Student: The site on this NUDIX domain-containing protein from Bacillota mixes charged side chains, many of them acidic, with exposed hydrophobic groups and loop backbone. How can an antibody Fv cover such a surface and make up for the water it displaces?

The target is: MIKAIIIRNEKILLGKRNGTYQGKWCIPCGYVEWGEDVYDAVKRELLEETGLIIEPLDVYTVLSNFHNEEQHTVGIWFMAKEGGGELLVGDDLKEVRFFSFDDLPELAFPTDRVVLKRLKEDKLIC

The starting design is: VH: QVQLVQSGAEVKKPGSSVKVSCKASGYPFPDLKISWVRQAPGQGLEYLGYIKTPFGTINYNDKFKGRVTITADKSTSTAYMELSSLRSEDTAVYYCARVVYRPGRGPNVVWGQGTMVTVSS VL: DVVMTQSPLSLPVTLGQPASISCRSSQSFLSSDILNYFYWFQQRPGQSPRRLIYKASIRASGVPDRFSGSGSGTDFTLKISRVEAEDVGVYYCMQNLRRSYTFGQGTKLEIK

Predicted structure:
């Protein structure tokens, strides 16, 4: 599971899920395809699901996801910067929006909350 | 090698329905992502819709809204496309397709062999 | 909804002569990252389509170097420097930026 951290004005981009965990919000994410480089996968997923063209930077953190009994995954959260595109939802998301930490919506994944707390502590979001 | 193998040709009467299968093979996939396209005789390629698992996302071309149903069985790596209320203009070759990746070779679209569906009274 | 418009729709060509096919898209492909979603396909009579060019300009493995793709923004071109008999078929531009496939109308290449 690859994920991209996009920050504007100390707010983080989240997406409202359509499908699994419908109605709950996540840091935009997706799977690496068979034979796909992880750097390319995060660029592809962000473009497909949010319309944004991004440049992935360093890995912010790696965490294990155990919240689904039938599927354990490893999450890789990349810091990323915008390089263009227009914010437009894909098929997996109903809505995309920037949030401050104090105004966070209901999150789909407990590991995203861990990452959001770290971003707040690191003063990357307010 | 990734391969998409479709069910055989069908002849149908107007007003009936058809269900075409598309079995993916070549290695286990963590998900099943299949697009459906048709081509009437002498005509261009026309998108019908896609299905993506495990999230269960389905997208339909609005032109076929209400007549096309796309499903998948992940346990058999098989996708299905059902077209109902068939008309003579639905006579076409129906293809399934998938994007696959290989290191250093960019994205490729793998096509099934096609399924001829003939609608005649 | 993205619209892809090809020109010409019919292209009779003398063997050994060049051919050029244009595709105009209602979706802009100005970024190099978005070009990953623009393709040219070749469909020979009675066959499934096959990838000819990907990322607007990169030849697929096994495609002769007489084929080349170019363009950005909304205008794209497929060129064949010297048409051979095996090049007969229909050529499609295609995009799948948002996973949905959009095809041009097709250009039927024939030998005069």
């Amino acid at each position: 599971m690859i994920k991209a951290i996009i920050i504007r004005n100390e707010k983080i981009l989240l997406g409202k899920r359509n499908g699994t965990y419908q109605g709950k919000w996540c840091i935009p994410c997706g799977y690496v395809e068979w034979g796909e480089d992880v750097y390319d996968a995060v660029k592809r997923e962000l473009l497909e699901e949010t319309g944004l063209i991004i440049e992935p930077l360093d890995v912010y953190t790696v965490l294990s996801n155990f919240h689904n009994e039938e599927q354990h995954t490893v999450g890789i959260w990349f810091m990323a910067k915008e390089g263009g595109g227009e914010l437009l939802v894909g098929d997996d998301l109903k809505e995309v929006r920037f949030f401050s930490f104090d105004d966070l919506p209901e999150l789909a994944f407990p590991t995203d909350r861990v990452v959001l707390k770290r971003l707040k502590e690191d003063k990357l979001i307010c | 090698q990734v391969q998409l193998v479709q069910s055989g040709a069908e002849v149908k009467k107007p007003g009936s329905s058809v269900k075409v299968s598309c079995k993916a093979s070549g290695y286990p996939f963590p998900d099943l992502k299949i697009s459906w396209v048709r081509q009437a005789p002498g005509q261009g390629l026309e998108y019908l819709g896609y299905i993506k698992t495990p999230f269960g996302t389905i997208n339909y071309n609005d032109k076929f809204k209400g007549r096309v149903t796309i499903t998948a069985d992940k346990s058999t790596s098989t996708a299905y496309m059902e077209l109902s209320s068939l008309r003579s203009e639905d006579t076409a070759v129906y293809y399934c397709a998938r994007v696959v990746y290989r290191p250093g070779r960019g994205p490729n679209v793998v096509w099934g062999q096609g399924t001829m569906v003939t609608v005649s009274s | 909804d993205v619209v892809m418009t090809q020109s010409p729709l019919s292209l009779p060509v003398t063997l050994g002569q060049p051919a050029s096919i244009s595709c105009r898209s209602s979706q802009s492909f100005l970024s190099s990252d978005i070009l990953n979603y623009f393709y040219w396909f070749q469909q020979r009579p009675g066959q499934s389509p096959r990838r000819l060019i990907y990322k607007a300009s990169i030849r697929a493995s096994g495609v002769p170097d007489r084929f080349s793709g170019s363009g950005s923004g909304t205008d794209f071109t497929l060129k064949i420097s010297r048409v051979e008999a095996e090049d007969v078929g229909v050529y499609y531009c295609m995009q799948n930026l948002r996973r949905s496939y959009t095809f041009g109308q097709g250009t039927k290449l024939e030998i005069k």

Tutor: We can compare variants, each built on the best design so far, the baseline. All structures and binding effects here are model predictions, and experiments might show something different. HC and LC mark the binder's heavy and light chains, with numbering sequential along each chain.

Student: What happens with HC T57L and LC Y37F?

Tutor: This design scores below the start, which remains the baseline. Both substitutions remove a hydroxyl, in CDR-H2 and CDR-L1 respectively. Neither design can be placed reliably on the target, so contacts cannot explain the difference.

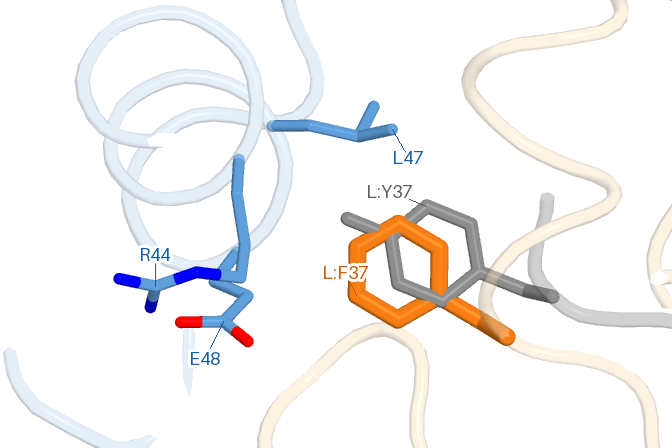
LC Y37F is shown near target R44, L47 and E48, with the old side chain gray, the new one orange and target residues blue. In every panel, a dashed line is a polar contact in that particular model; some don't hold up in repeat predictions, and the text doesn't count them.

Student: And HC P54R with LC R98S?

Tutor: The pair is predicted to weaken binding and is set aside. CDR-H2 gains an arginine while CDR-L3 loses one, but the binding mode stays uncertain, and neither substitution can be singled out.

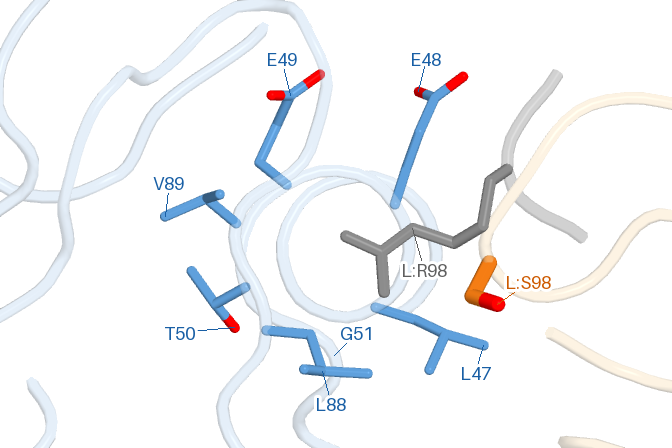
LC R98S is shown with target residues including E48, E49, L88 and V89.

Student: What does LC S100R do?

Tutor: It scores far above the start and becomes the baseline. The Fv now has a well-defined position, in which LC R100 in CDR-L3 forms a salt bridge with target D91. Serine is short and neutral, whereas arginine carries a positive charge on a long side chain, which probably lets it anchor this acidic loop.

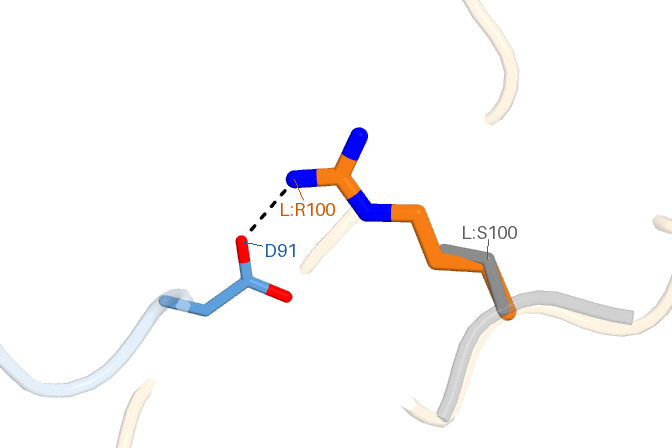
LC S100R is shown beside target D91.

Student: How about HC F29S together with HC K52R?

Tutor: They are predicted to strengthen binding, and both carry forward. In CDR-H1, HC F29 makes no consistent target contact, while the serine hydrogen-bonds to target E33. In CDR-H2, HC K52 already pairs with target D92. Arginine keeps that salt bridge and adds target E45, plausibly because its broad guanidinium group can span carboxylates, though it also approaches the positive target R44.

Nearby, HC Y27 and HC F55 gain hydrogen bonds to the backbone of target W34 and T20 respectively, while HC T57 loses its bond to the backbone of target D91. The credit cannot be divided between the substitutions.

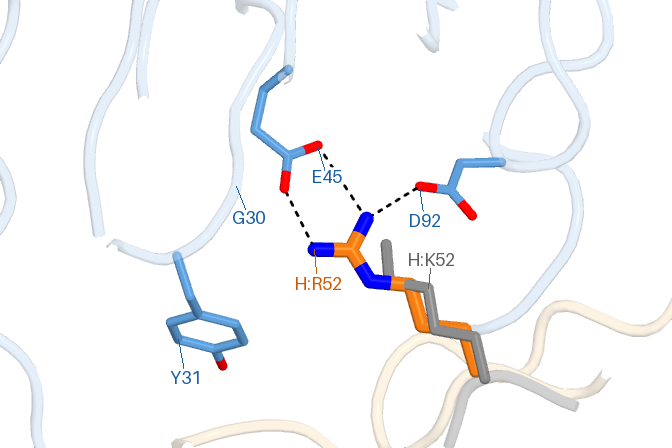
HC K52R is shown with target G30, Y31, E45 and D92.

Student: Suppose we take HC Y50L and LC R100K.

Tutor: That design scores far below the baseline. HC Y50 in CDR-H2 rests against target D91 and hydrogen-bonds to it, but leucine has no hydroxyl and only grazes it. Lysine at LC 100 keeps the charge yet loses the salt bridge to the same aspartate. Losing hold of target D91 is the likely cause, although each substitution's share is unknown.

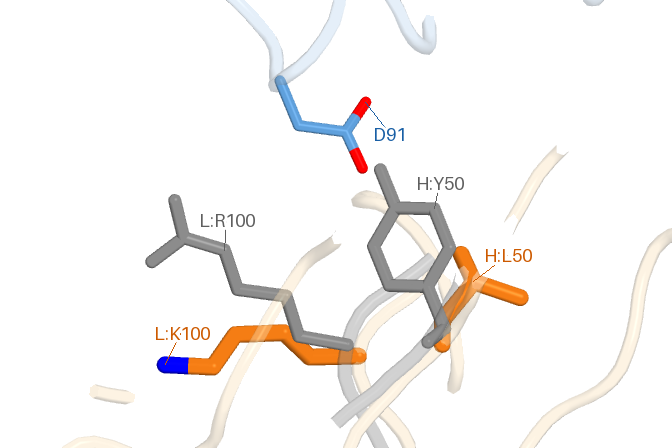
HC Y50L and LC R100K are shown around target D91.

Student: What comes of HC P28I and HC P30I?

Tutor: The design scores above the baseline and replaces it. In CDR-H1, HC 28 gives up its packing against target W34, while HC 30 lies against target Y31 before and after. Elsewhere, HC R52 gains a salt bridge with target E49 and HC P54 meets target Y31, though some hydrogen bonds to target backbone disappear. Removing the prolines may let the loop settle differently, but the local contacts alone do not explain the gain.

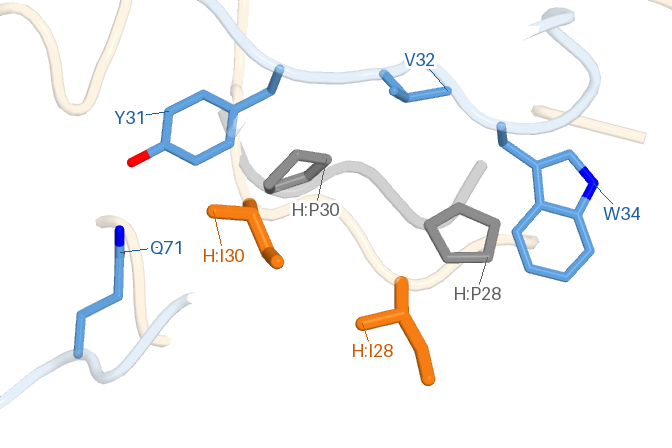
HC P28I and HC P30I are shown with target Y31, V32, W34 and Q71.

Student: Where does LC Y37N land?

Tutor: It scores below the baseline. The CDR-L1 tyrosine lies against target L47 and E48 and hydrogen-bonds to that glutamate, whereas asparagine merely brushes the leucine. Tyrosine seems suited to this helix because it offers both a ring for packing and a distant hydroxyl. Asparagine is polar too, but probably too short.

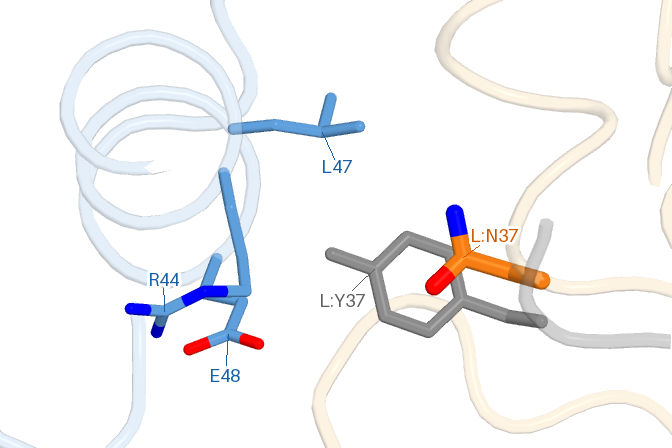
LC Y37N is shown beside target R44, L47 and E48.

Student: What about HC I30L?

Tutor: Predicted binding is essentially unchanged, so isoleucine stays. Both isomers pack against target Y31, suggesting that this contact tolerates either branching pattern.

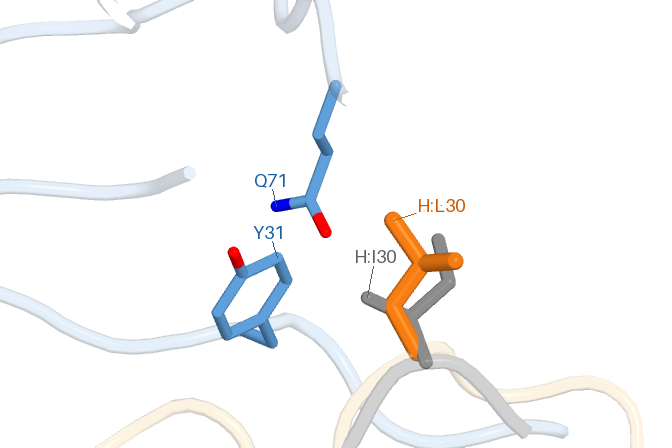
HC I30L is shown with target Y31 and Q71.

Student: And HC R98N, in CDR-H3?

Tutor: It is predicted to weaken binding. The arginine forms a salt bridge with target E33, while the shorter, neutral asparagine makes no lasting contact. Loss of that charge pair is the simplest explanation.

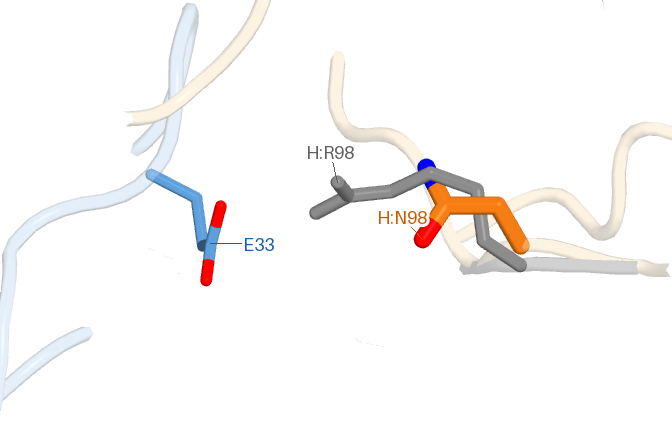
HC R98N is shown near target E33.

Student: How does the other chain respond to LC R98N?

Tutor: This design also scores below the baseline. LC R98 hydrogen-bonds to the backbone of target E48 and L88, and packs against those residues and target G90. Asparagine is left skimming target D91. Arginine here appears useful for its reach and hydrogen-bond donors, and a new salt bridge from LC R99 to target E45 apparently does not compensate.

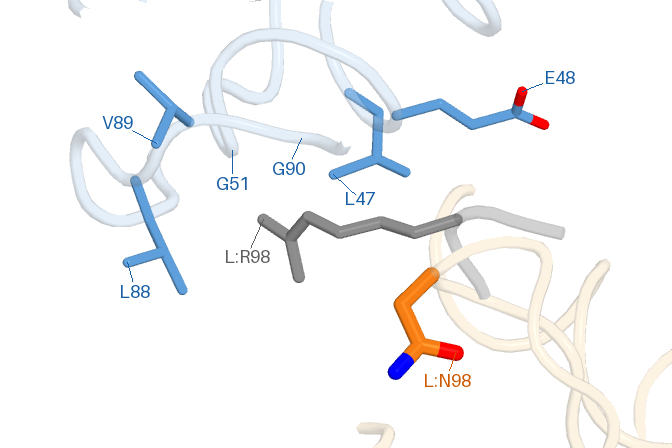
LC R98N is shown with target residues including E48, L88 and G90.

Student: What if HC D31I is combined with LC D33W?

Tutor: Binding is predicted to weaken greatly. HC D31 in CDR-H1 sits near the like charges of target E33 and E45, and isoleucine removes that opposition while still touching target Y31. In CDR-L1, however, tryptophan trades the salt bridge between LC D33 and target K43 for packing against target D40, K43 and R44. HC R52 also loses target E49. Covering charged groups with a bulky ring may be costly, but either substitution could be responsible.

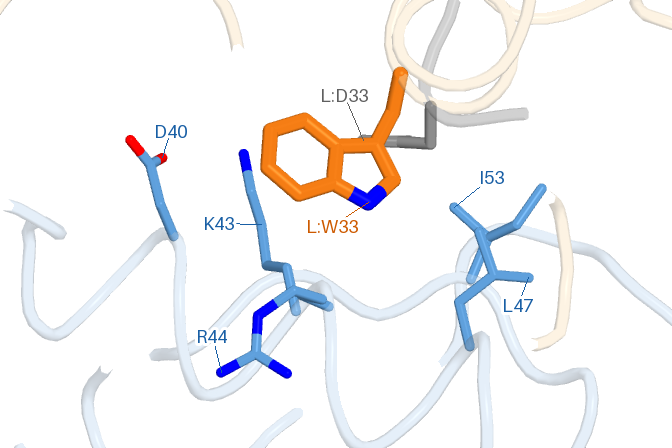
LC D33W is shown with target D40, K43, R44, L47 and I53.

Student: How do HC Y101N and LC S31I fare?

Tutor: Together they score below the baseline. HC Y101 in CDR-H3 lies against target E33 and E36, while asparagine makes only glancing contact with target E33 and W34. The CDR-L1 isoleucine packs against target I53, which serine hardly reaches, but neighbouring LC D33 loses its salt bridge to target K43. The losses seem to outweigh the added hydrophobic contact.

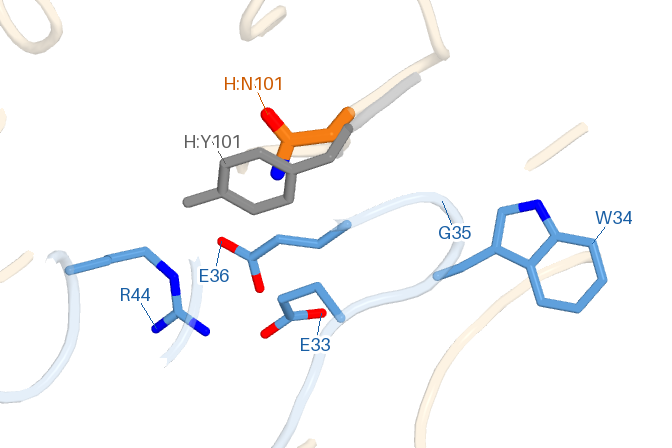
HC Y101N is shown with target E33, W34, G35, E36 and R44.

Student: And HC Y101D with LC R98L?

Tutor: This design scores far below the baseline, and its placement on the target becomes unreliable. We can reason only from the old contacts. Aspartate would put negative charge beside target E33 and E36, and leucine's side chain cannot donate arginine's hydrogen bonds to the backbone of target E48 and L88. Both may contribute.

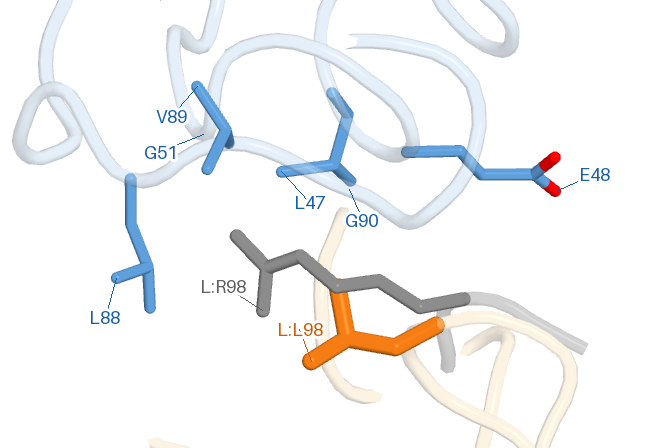
LC R98L is laid onto the baseline's pose, near target residues including E48, L88 and G90.

Student: What is the effect of HC R98D?

Tutor: It is predicted to weaken binding sharply. The salt bridge to target E33 goes, and farther away HC Y27 loses target W34 and LC R98 loses target E48. The drop is larger than with asparagine, which fits the idea that reversing a charge near a glutamate costs more than removing it.

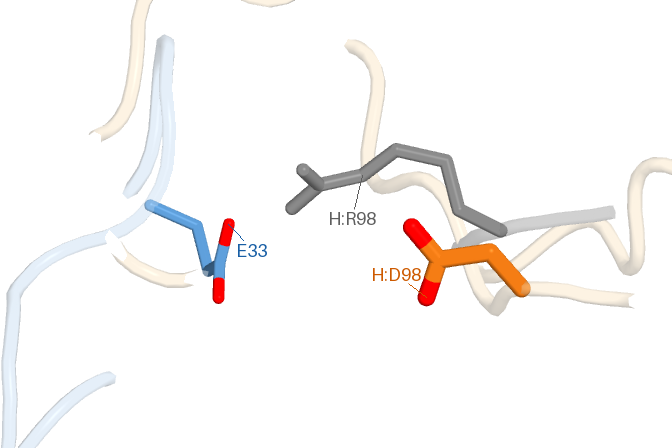
HC R98D is shown near target E33.

Student: What does HC P54G do?

Tutor: It scores above the baseline and is kept. The CDR-H2 proline packs against target Y31, whereas glycine only brushes target T20 and Y31. Next door, HC F55 gains packing against target R17, although LC R98 loses its packing against target L88 and LC R99 its salt bridge with target E49. Glycine's backbone freedom may help the phenylalanine settle, but the contacts do not establish that.

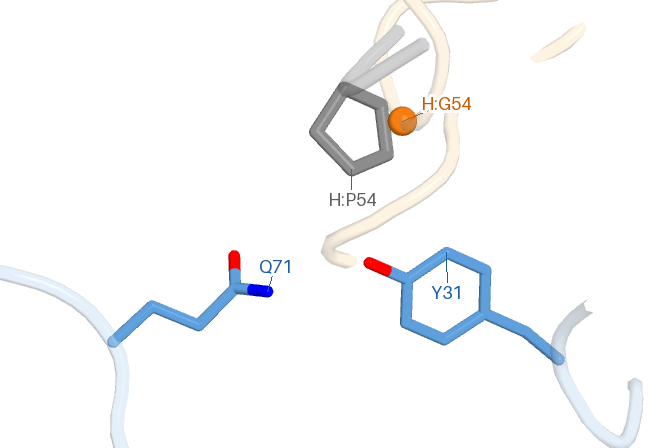
HC P54G is shown with target Y31 and Q71.

Student: Which design ranks highest overall?

Tutor: That one, which scores far above the start and has a confidently predicted interface. It carries HC P28I, F29S, P30I, K52R and P54G, plus LC S100R.

Its sequence is: VH: QVQLVQSGAEVKKPGSSVKVSCKASGYISIDLKISWVRQAPGQGLEYLGYIRTGFGTINYNDKFKGRVTITADKSTSTAYMELSSLRSEDTAVYYCARVVYRPGRGPNVVWGQGTMVTVSS VL: DVVMTQSPLSLPVTLGQPASISCRSSQSFLSSDILNYFYWFQQRPGQSPRRLIYKASIRASGVPDRFSGSGSGTDFTLKISRVEAEDVGVYYCMQNLRRRYTFGQGTKLEIK

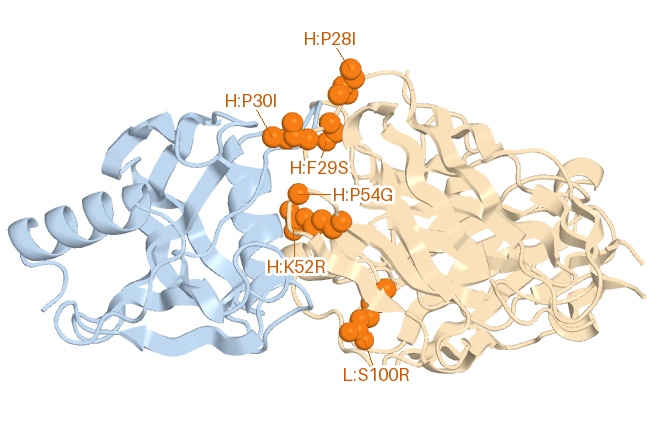
The whole complex is shown with the target pale blue, the binder pale orange and side chains that differ from the start as orange spheres.

Student: So what does this target want from a binder?

Tutor: The predictions favor long positive side chains facing its carboxylates. The clearest case is LC R100 at target D91, accompanied by the hydroxyl of HC Y50. HC R52 pairs with target E45, E49 and D92, LC R99 pairs with target E48 and D92, and LC R98 hydrogen-bonds to target backbone. Arginine is also preferred at HC 98, although in the final model it is HC K33 that pairs with target E33. Charge matching is local, since target K43 is met by the acidic LC D33.

Around these pairs, the models favor aromatic packing: LC Y37 against target L47 and E48, HC Y101 against target E33 and E36, and HC F55 against target R17 and Y31, with glycine beside it at HC 54. Either isoleucine or leucine serves at HC 30. The predictions argue against shortening the tested arginines and tyrosines or adding negative charge near target E33 and, less certainly, against using lysine at LC 100 or trading the LC D33 salt bridge for bulk.